# Fitting a minibinder to an acetyltransferase surface

How can a small helical protein cover exposed methionines, a proline and a phenylalanine while also satisfying the glutamates and backbone groups beside them? This site on an acetyltransferase from Gammaproteobacteria poses that problem to an 85-residue minibinder. Every structure and outcome here is computed, and none is measured.

Target: MVRAVEIKEALVTYQAIHHPMEKMFTVVLDQGHEAKVTYSQQGMVLHLDYSEVPEALRGKGYGGTMMEAVLHAIEQEGFKVVPECSYIKHYMDTHKDWAHLRAS

Starting binder: HNNRRREEERKLANILLYMYMMFLDRIGPQSRENRRILERMERYIEEYERNGRFSEEALRYIEELERRPELRRLAEEYRRRYYGQ

In silico complex, binder last:
Amino acid sequence: MVRAVEIKEALVTYQAIHHPMEKMFTVVLDQGHEAKVTYSQQGMVLHLDYSEVPEALRGKGYGGTMMEAVLHAIEQEGFKVVPECSYIKHYMDTHKDWAHLRAS
Amino acid sequence: HNNRRREEERKLANILLYMYMMFLDRIGPQSRENRRILERMERYIEEYERNGRFSEEALRYIEELERRPELRRLAEEYRRRYYGQ
């Protein structure tokens, strides 16, 4: 019982990893699959220009999982965002909790 | 075995670039010493991008950087956040 809760809590959060050299964030998803978001940078503003969920996981909500993890990491690092990818723009337009990250 | 070394150097390159970005933004080039540190970090980042690895000189410098409290904190922050260390 306690072990099941601990395992569930360990698997609940998806975390983004920031790769500054590759100008991207990656999120390890289920079954070894990985989502990514790439950017170009102007100072402390990230222009998020591409996102990808592996084909095998599309249509299953992992786009939102990717966005929550990546935007959380961006916030923790103190960056602001210009969403240039249409998916990311739409996501941020429809998720008010992230509006404070928009650079303008 | 060499794959592990390359992966560790790739991680170190990401840490170095993170330190560079945060040092530039949060501390800045106000002093001659800070400008020198930023310039050397830039040089080693560029060398890594060209060569796919760090020279021994670069590795020694990165160790020296992490002995400075402000840069050590940035490196520890990155490692903890993204590498679970």

Each design is made from the template, the best binder so far, and compared with it. Target residues are always marked as such; all others belong to the binder.

## The helices facing the target's proline and its neighbors

Problem: In helix 1, M22 rests against target M44 and F79. In helix 4, Y82 lies along target A16, I17 and H18 and hydrogen-bonds to target E77. What do M22K and Y82S do?

Solution: The design ranks lower, with no reliable placement on the target. Both mutations remove nonpolar surface, so either could be responsible.

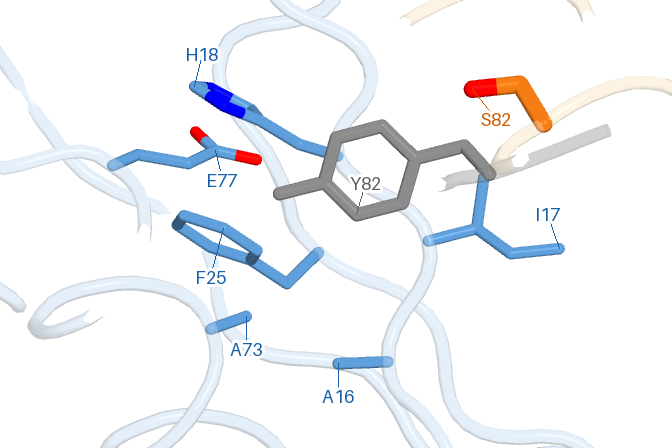
Y82S, with the old side chain gray, the new one orange, and target residues including I17, H18 and E77 blue. These views use one predicted model apiece and draw its polar contacts as dashes; only those that persist from model to model count as bonds in the text.

Problem: L17, in helix 1, touches target P20 and M21. What happens when L17V shortens it?

Solution: The design is predicted to bind far better and becomes the template. Valine keeps both partners, while N14 stops packing against target M21. A compact side chain may fit more comfortably, though the contacts do not explain so large a gain.

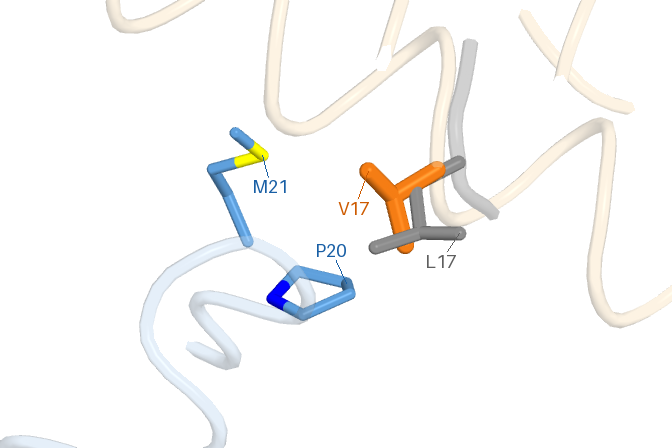
L17V beside target P20 and M21.

Problem: N14 touches target H19 and P20 and hydrogen-bonds to the backbone of target M21, while Y82 bonds to target E77. How do N14L and Y82F fare?

Solution: This is a far poorer predicted binder, and its position is uncertain. Both side chains keep roughly their size but lose their polar groups, suggesting that at least one hydrogen bond matters.

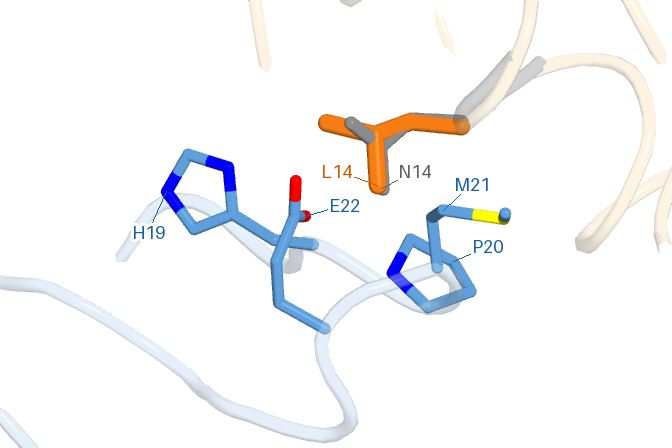
N14L laid onto the template's pose, near target H19, P20 and M21.

Problem: V17 meets target P20 and M21, and R26, farther along helix 1, only grazes target E77. What follows from V17L with R26F?

Solution: The design ranks far lower, and no dependable complex emerges. Undoing the valine probably costs much, though the phenylalanine may contribute.

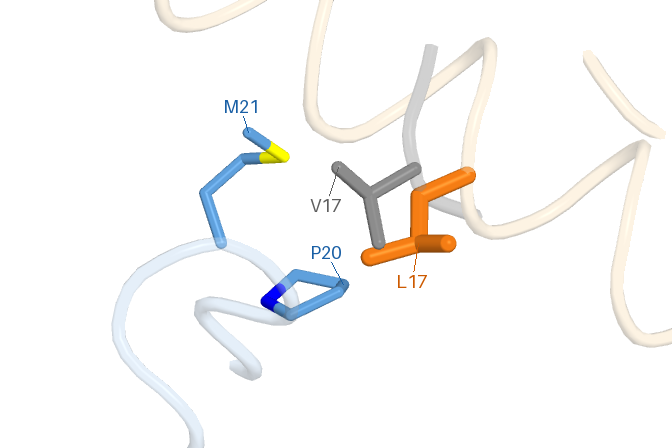
V17L beside target P20 and M21.

Problem: In helix 4, Y78 hydrogen-bonds to the backbone of target H18 and touches target P20. R81 touches target Q76, and its backbone bonds to target Q15. What about Y78H with R81L?

Solution: The pair is predicted to be very harmful, leaving the binding mode unresolved. Histidine may be too short to reach the backbone as tyrosine does, but its effect cannot be separated from that of R81L.

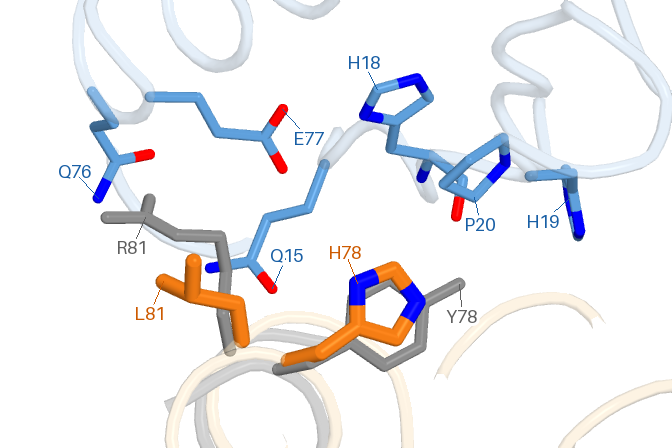
Y78H and R81L near target Q15, H18, P20 and Q76.

## The loop edge and positions outside the interface

Problem: In helix 1, D25 leans on target M44, a loop residue, and R26 brushes target E77. What comes of the conservative pair D25N and R26K?

Solution: The result is a better predicted binder, and both mutations join the template. N25 reaches target G43 and M44, and K26 also meets target M44. Elsewhere, N14 regains its packing against target M21, and R10 loses a salt bridge to target E22. A neutral amide and lysine's methylenes plausibly suit these uncharged loop residues.

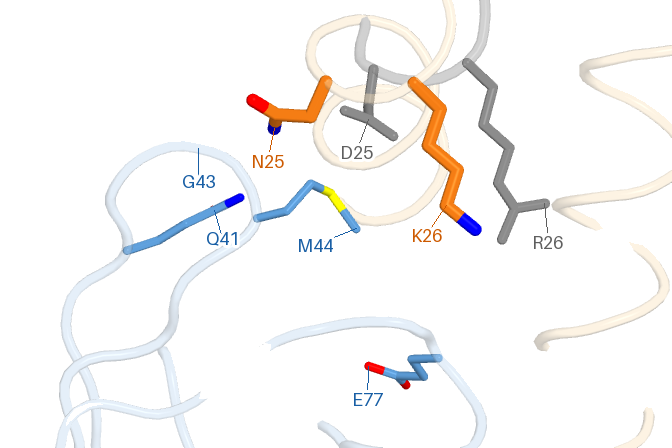
D25N and R26K near target G43, M44 and E77.

Problem: Neither L24 in helix 1 nor L38 in helix 2 keeps contact with the target. Do L24K and L38I matter?

Solution: The design ranks far higher, and both are carried forward. The new residues also stay off the target, but binder M21 gains a contact with target Y39. The effect is presumably indirect, perhaps through helix packing, and neither mutation can be credited alone.

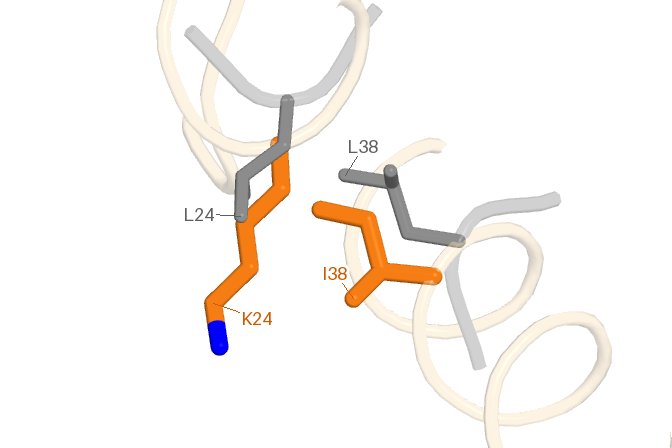
L24K and L38I, with no target residue close enough to draw.

Problem: N25 sits against target G43 and M44, and K26 against target M44. How does the site respond to N25R and K26R?

Solution: The design is predicted to bind far worse. R25 keeps target M44 and bonds to the backbone of target G78, but R26 has no lasting contact, and binder M21 loses target Y39 and Q41. The added bulk may ease helix 1 away from those residues.

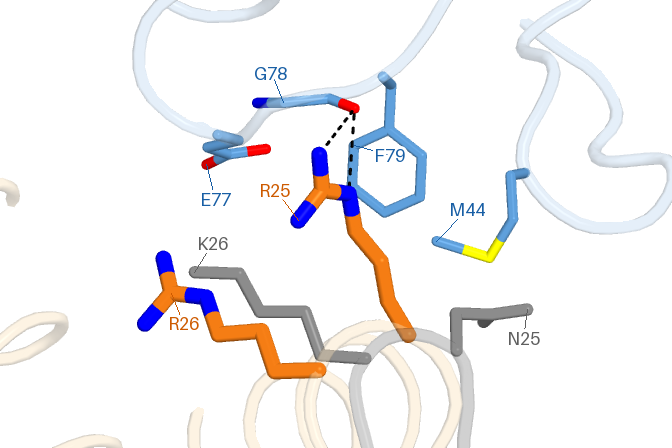
N25R and K26R near target M44 and G78, with the template laid onto the new pose.

## The central patch and its flanks

Problem: Binder M21 nestles among target H18, P20, Y39, Q41 and F79. Y82 covers target I17 and H18 and bonds to target E77. What do M21H and Y82R bring?

Solution: The design ranks lower, and the binder shifts. H21 now meets target M44, E77 and F79, while R82 bonds to target H19 and forms a salt bridge with target E22. These new polar links apparently fail to repay the loss of the original fit.

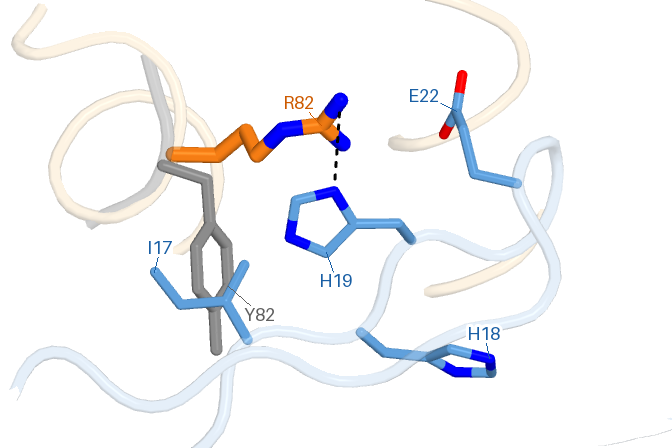
Y82R near target I17, H19 and E22, with the template laid onto the new pose.

Problem: N14 bonds to the backbone of target M21, and Y82 to target E77. Where do N14Y and Y82E leave the design?

Solution: It is a far poorer predicted binder, without a trustworthy pose. Tyrosine may crowd the backbone that asparagine fits, and glutamate may repel target E77.

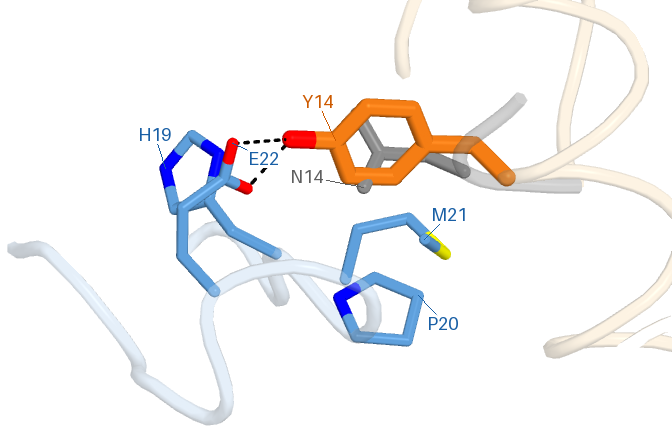
N14Y near target H19, P20, M21 and E22.

Problem: M22 touches target M44, E77 and F79, and K26 touches target M44. What is the effect of M22S with K26R?

Solution: The pair is predicted to be harmless, ranking about level, and the template stays. S22 only skims target M44 and F79, while R26 keeps target M44. Binder M21 loses target P20 but gains a backbone hydrogen bond to target Q41. A large side chain at 22 seems dispensable here.

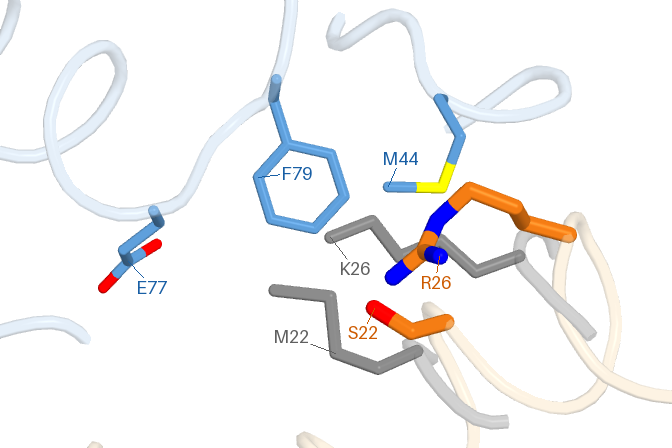
M22S and K26R near target M44, E77 and F79.

Problem: A13, in helix 1, touches target M21, and N25 lies against target G43 and M44. How do A13G and N25R compare?

Solution: The design ranks far lower. G13 hardly reaches target M21, and E49 loses it, although R25 bonds to the backbones of target E77 and G78. Glycine may weaken the helix, but a second large drop involving N25R casts suspicion on the arginine.

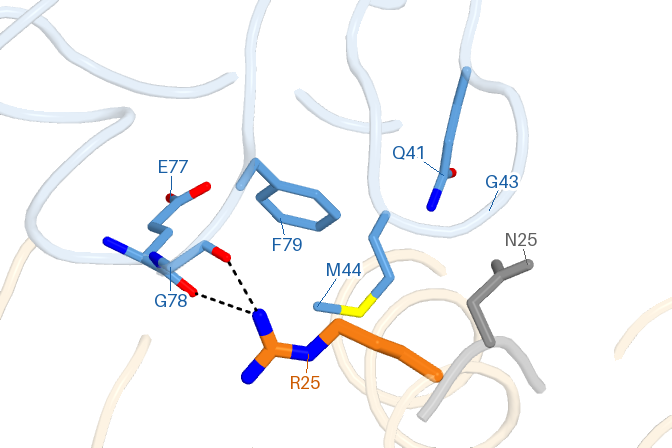
N25R near target M44, E77, G78 and F79.

Problem: Y18, in helix 1, spans target P20 and E77, and M22 meets target M44, E77 and F79. What happens with Y18K and M22V?

Solution: The design is predicted to bind far worse and cannot be placed with confidence. Since position 22 tolerates serine, losing the ring at 18 is the likelier cause, though branched valine may bring its own cost.

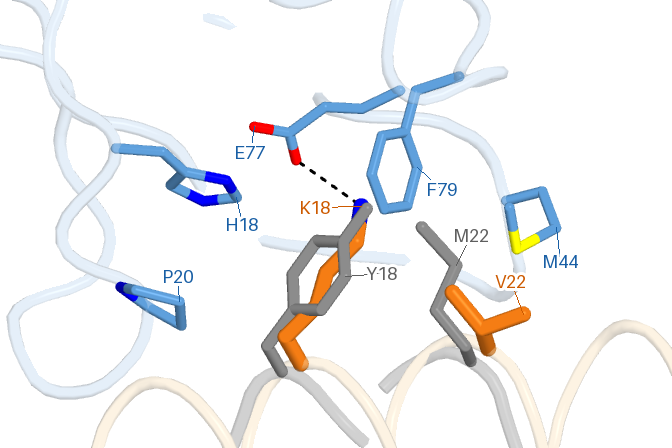
Y18K and M22V near target P20, M44, E77 and F79.

## The surrounding helices

Problem: E49, in helix 2, touches target M21, while Y82 lies on target I17 and H18 and bonds to target E77. What do E49R and Y82M change?

Solution: Together they are predicted to be very harmful. R49 adds a bond to the backbone of target M21, and R81 gains a salt bridge to target E77. M82 keeps target I17 and H18 but loses target E77, so nonpolar contact alone may not replace tyrosine. E49R could share the blame.

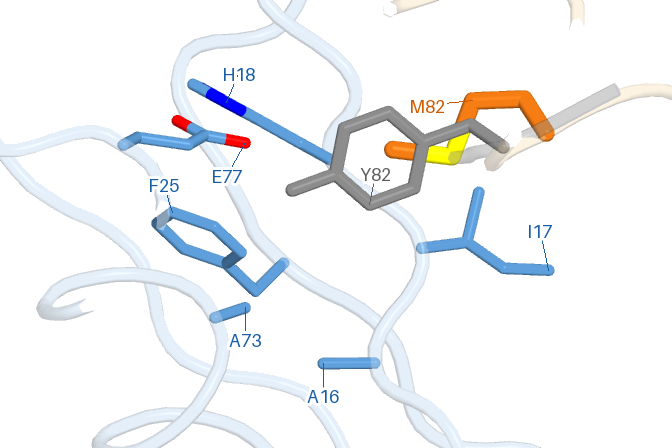
Y82M near target I17, H18 and E77.

Problem: Y78 bonds to the backbone of target H18, and Y82 to target E77. How do Y78V and Y82A fare?

Solution: The design ranks far lower, with no convincing docked arrangement. Losing both rings and both hydroxyls probably leaves helix 4 little to hold with.

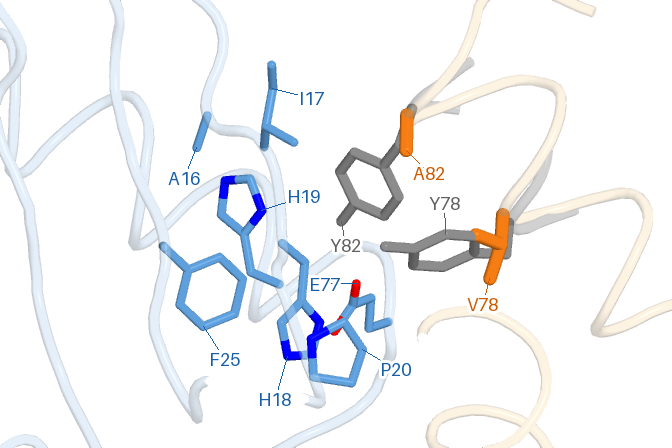
Y78V and Y82A laid onto the template's pose, near target H18, P20 and E77.

Problem: N25 contacts target G43 and M44, and E49 contacts target M21. What results from N25D with E49Y?

Solution: This is a far poorer predicted binder whose placement is unclear. Restoring the charge may undo an earlier gain, but previous templates dock with D25, so the bulky Y49 is also suspect.

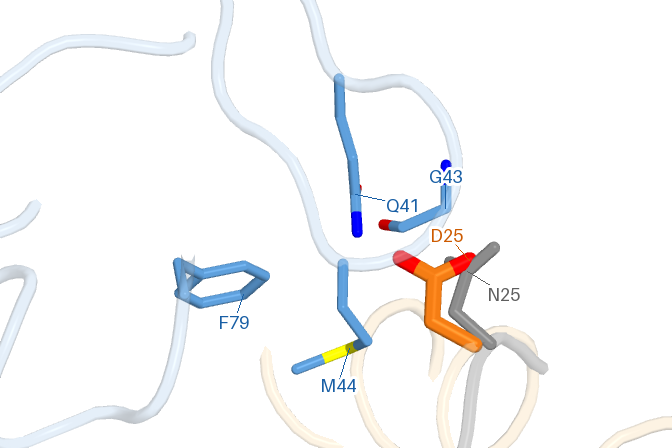
N25D laid onto the template's pose, near target G43 and M44.

Problem: L59, in helix 3, has no lasting contact with the target. Does L59R make a difference?

Solution: It is predicted to be harmless but brings no clear gain, so the template stands. Arginine also stays clear of the target, which probably explains the indifference.

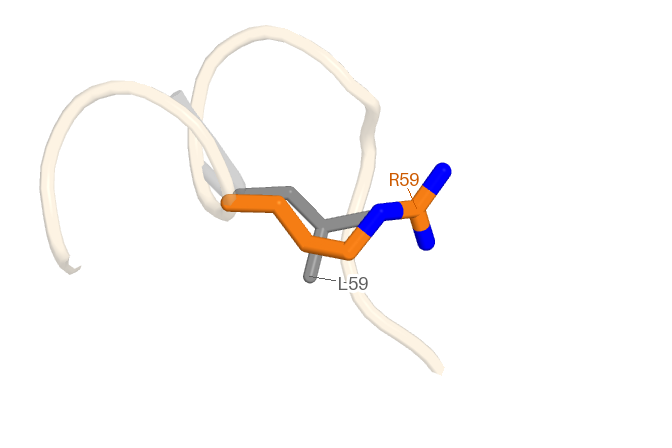
L59R, with no target residue near enough to draw.

## The interface as a whole

The best design carries L17V, L24K, D25N, R26K and L38I. It ranks far higher than the starting binder, and its interface is predicted with confidence.

Final binder: HNNRRREEERKLANILVYMYMMFKNKIGPQSRENRRIIERMERYIEEYERNGRFSEEALRYIEELERRPELRRLAEEYRRRYYGQ

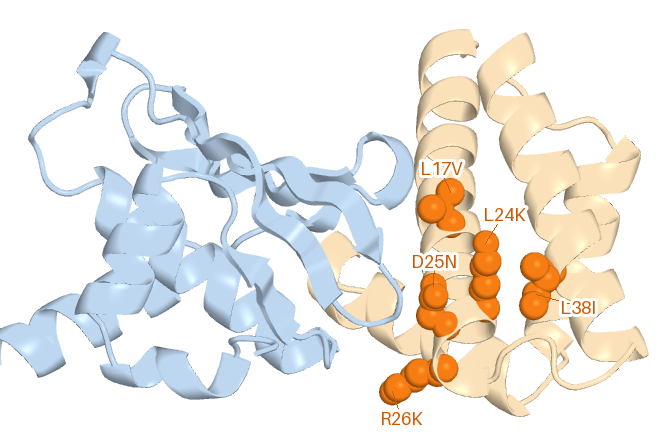
The final complex, with the target pale blue, the binder pale orange and the mutated side chains as orange spheres.

The predictions favor compact valine over leucine at 17, against target P20 and M21, the only gain traced to a single mutation. Paired mutations suggest keeping methionine at 21 and tyrosine at 18 for packing. They also point to three hydrogen-bonding side chains: N14 and Y78 for the target's backbone, and Y82 for target E77. Beside target M44, the favored pair is neutral asparagine at 25 with lysine at 26, while position 22 appears able to shrink. Away from the interface, K24 with I38 is preferred.

The predictions argue against arginine at 25, against replacing the interface tyrosines or N14, and against adding hydrogen bonds or salt bridges at the expense of close packing.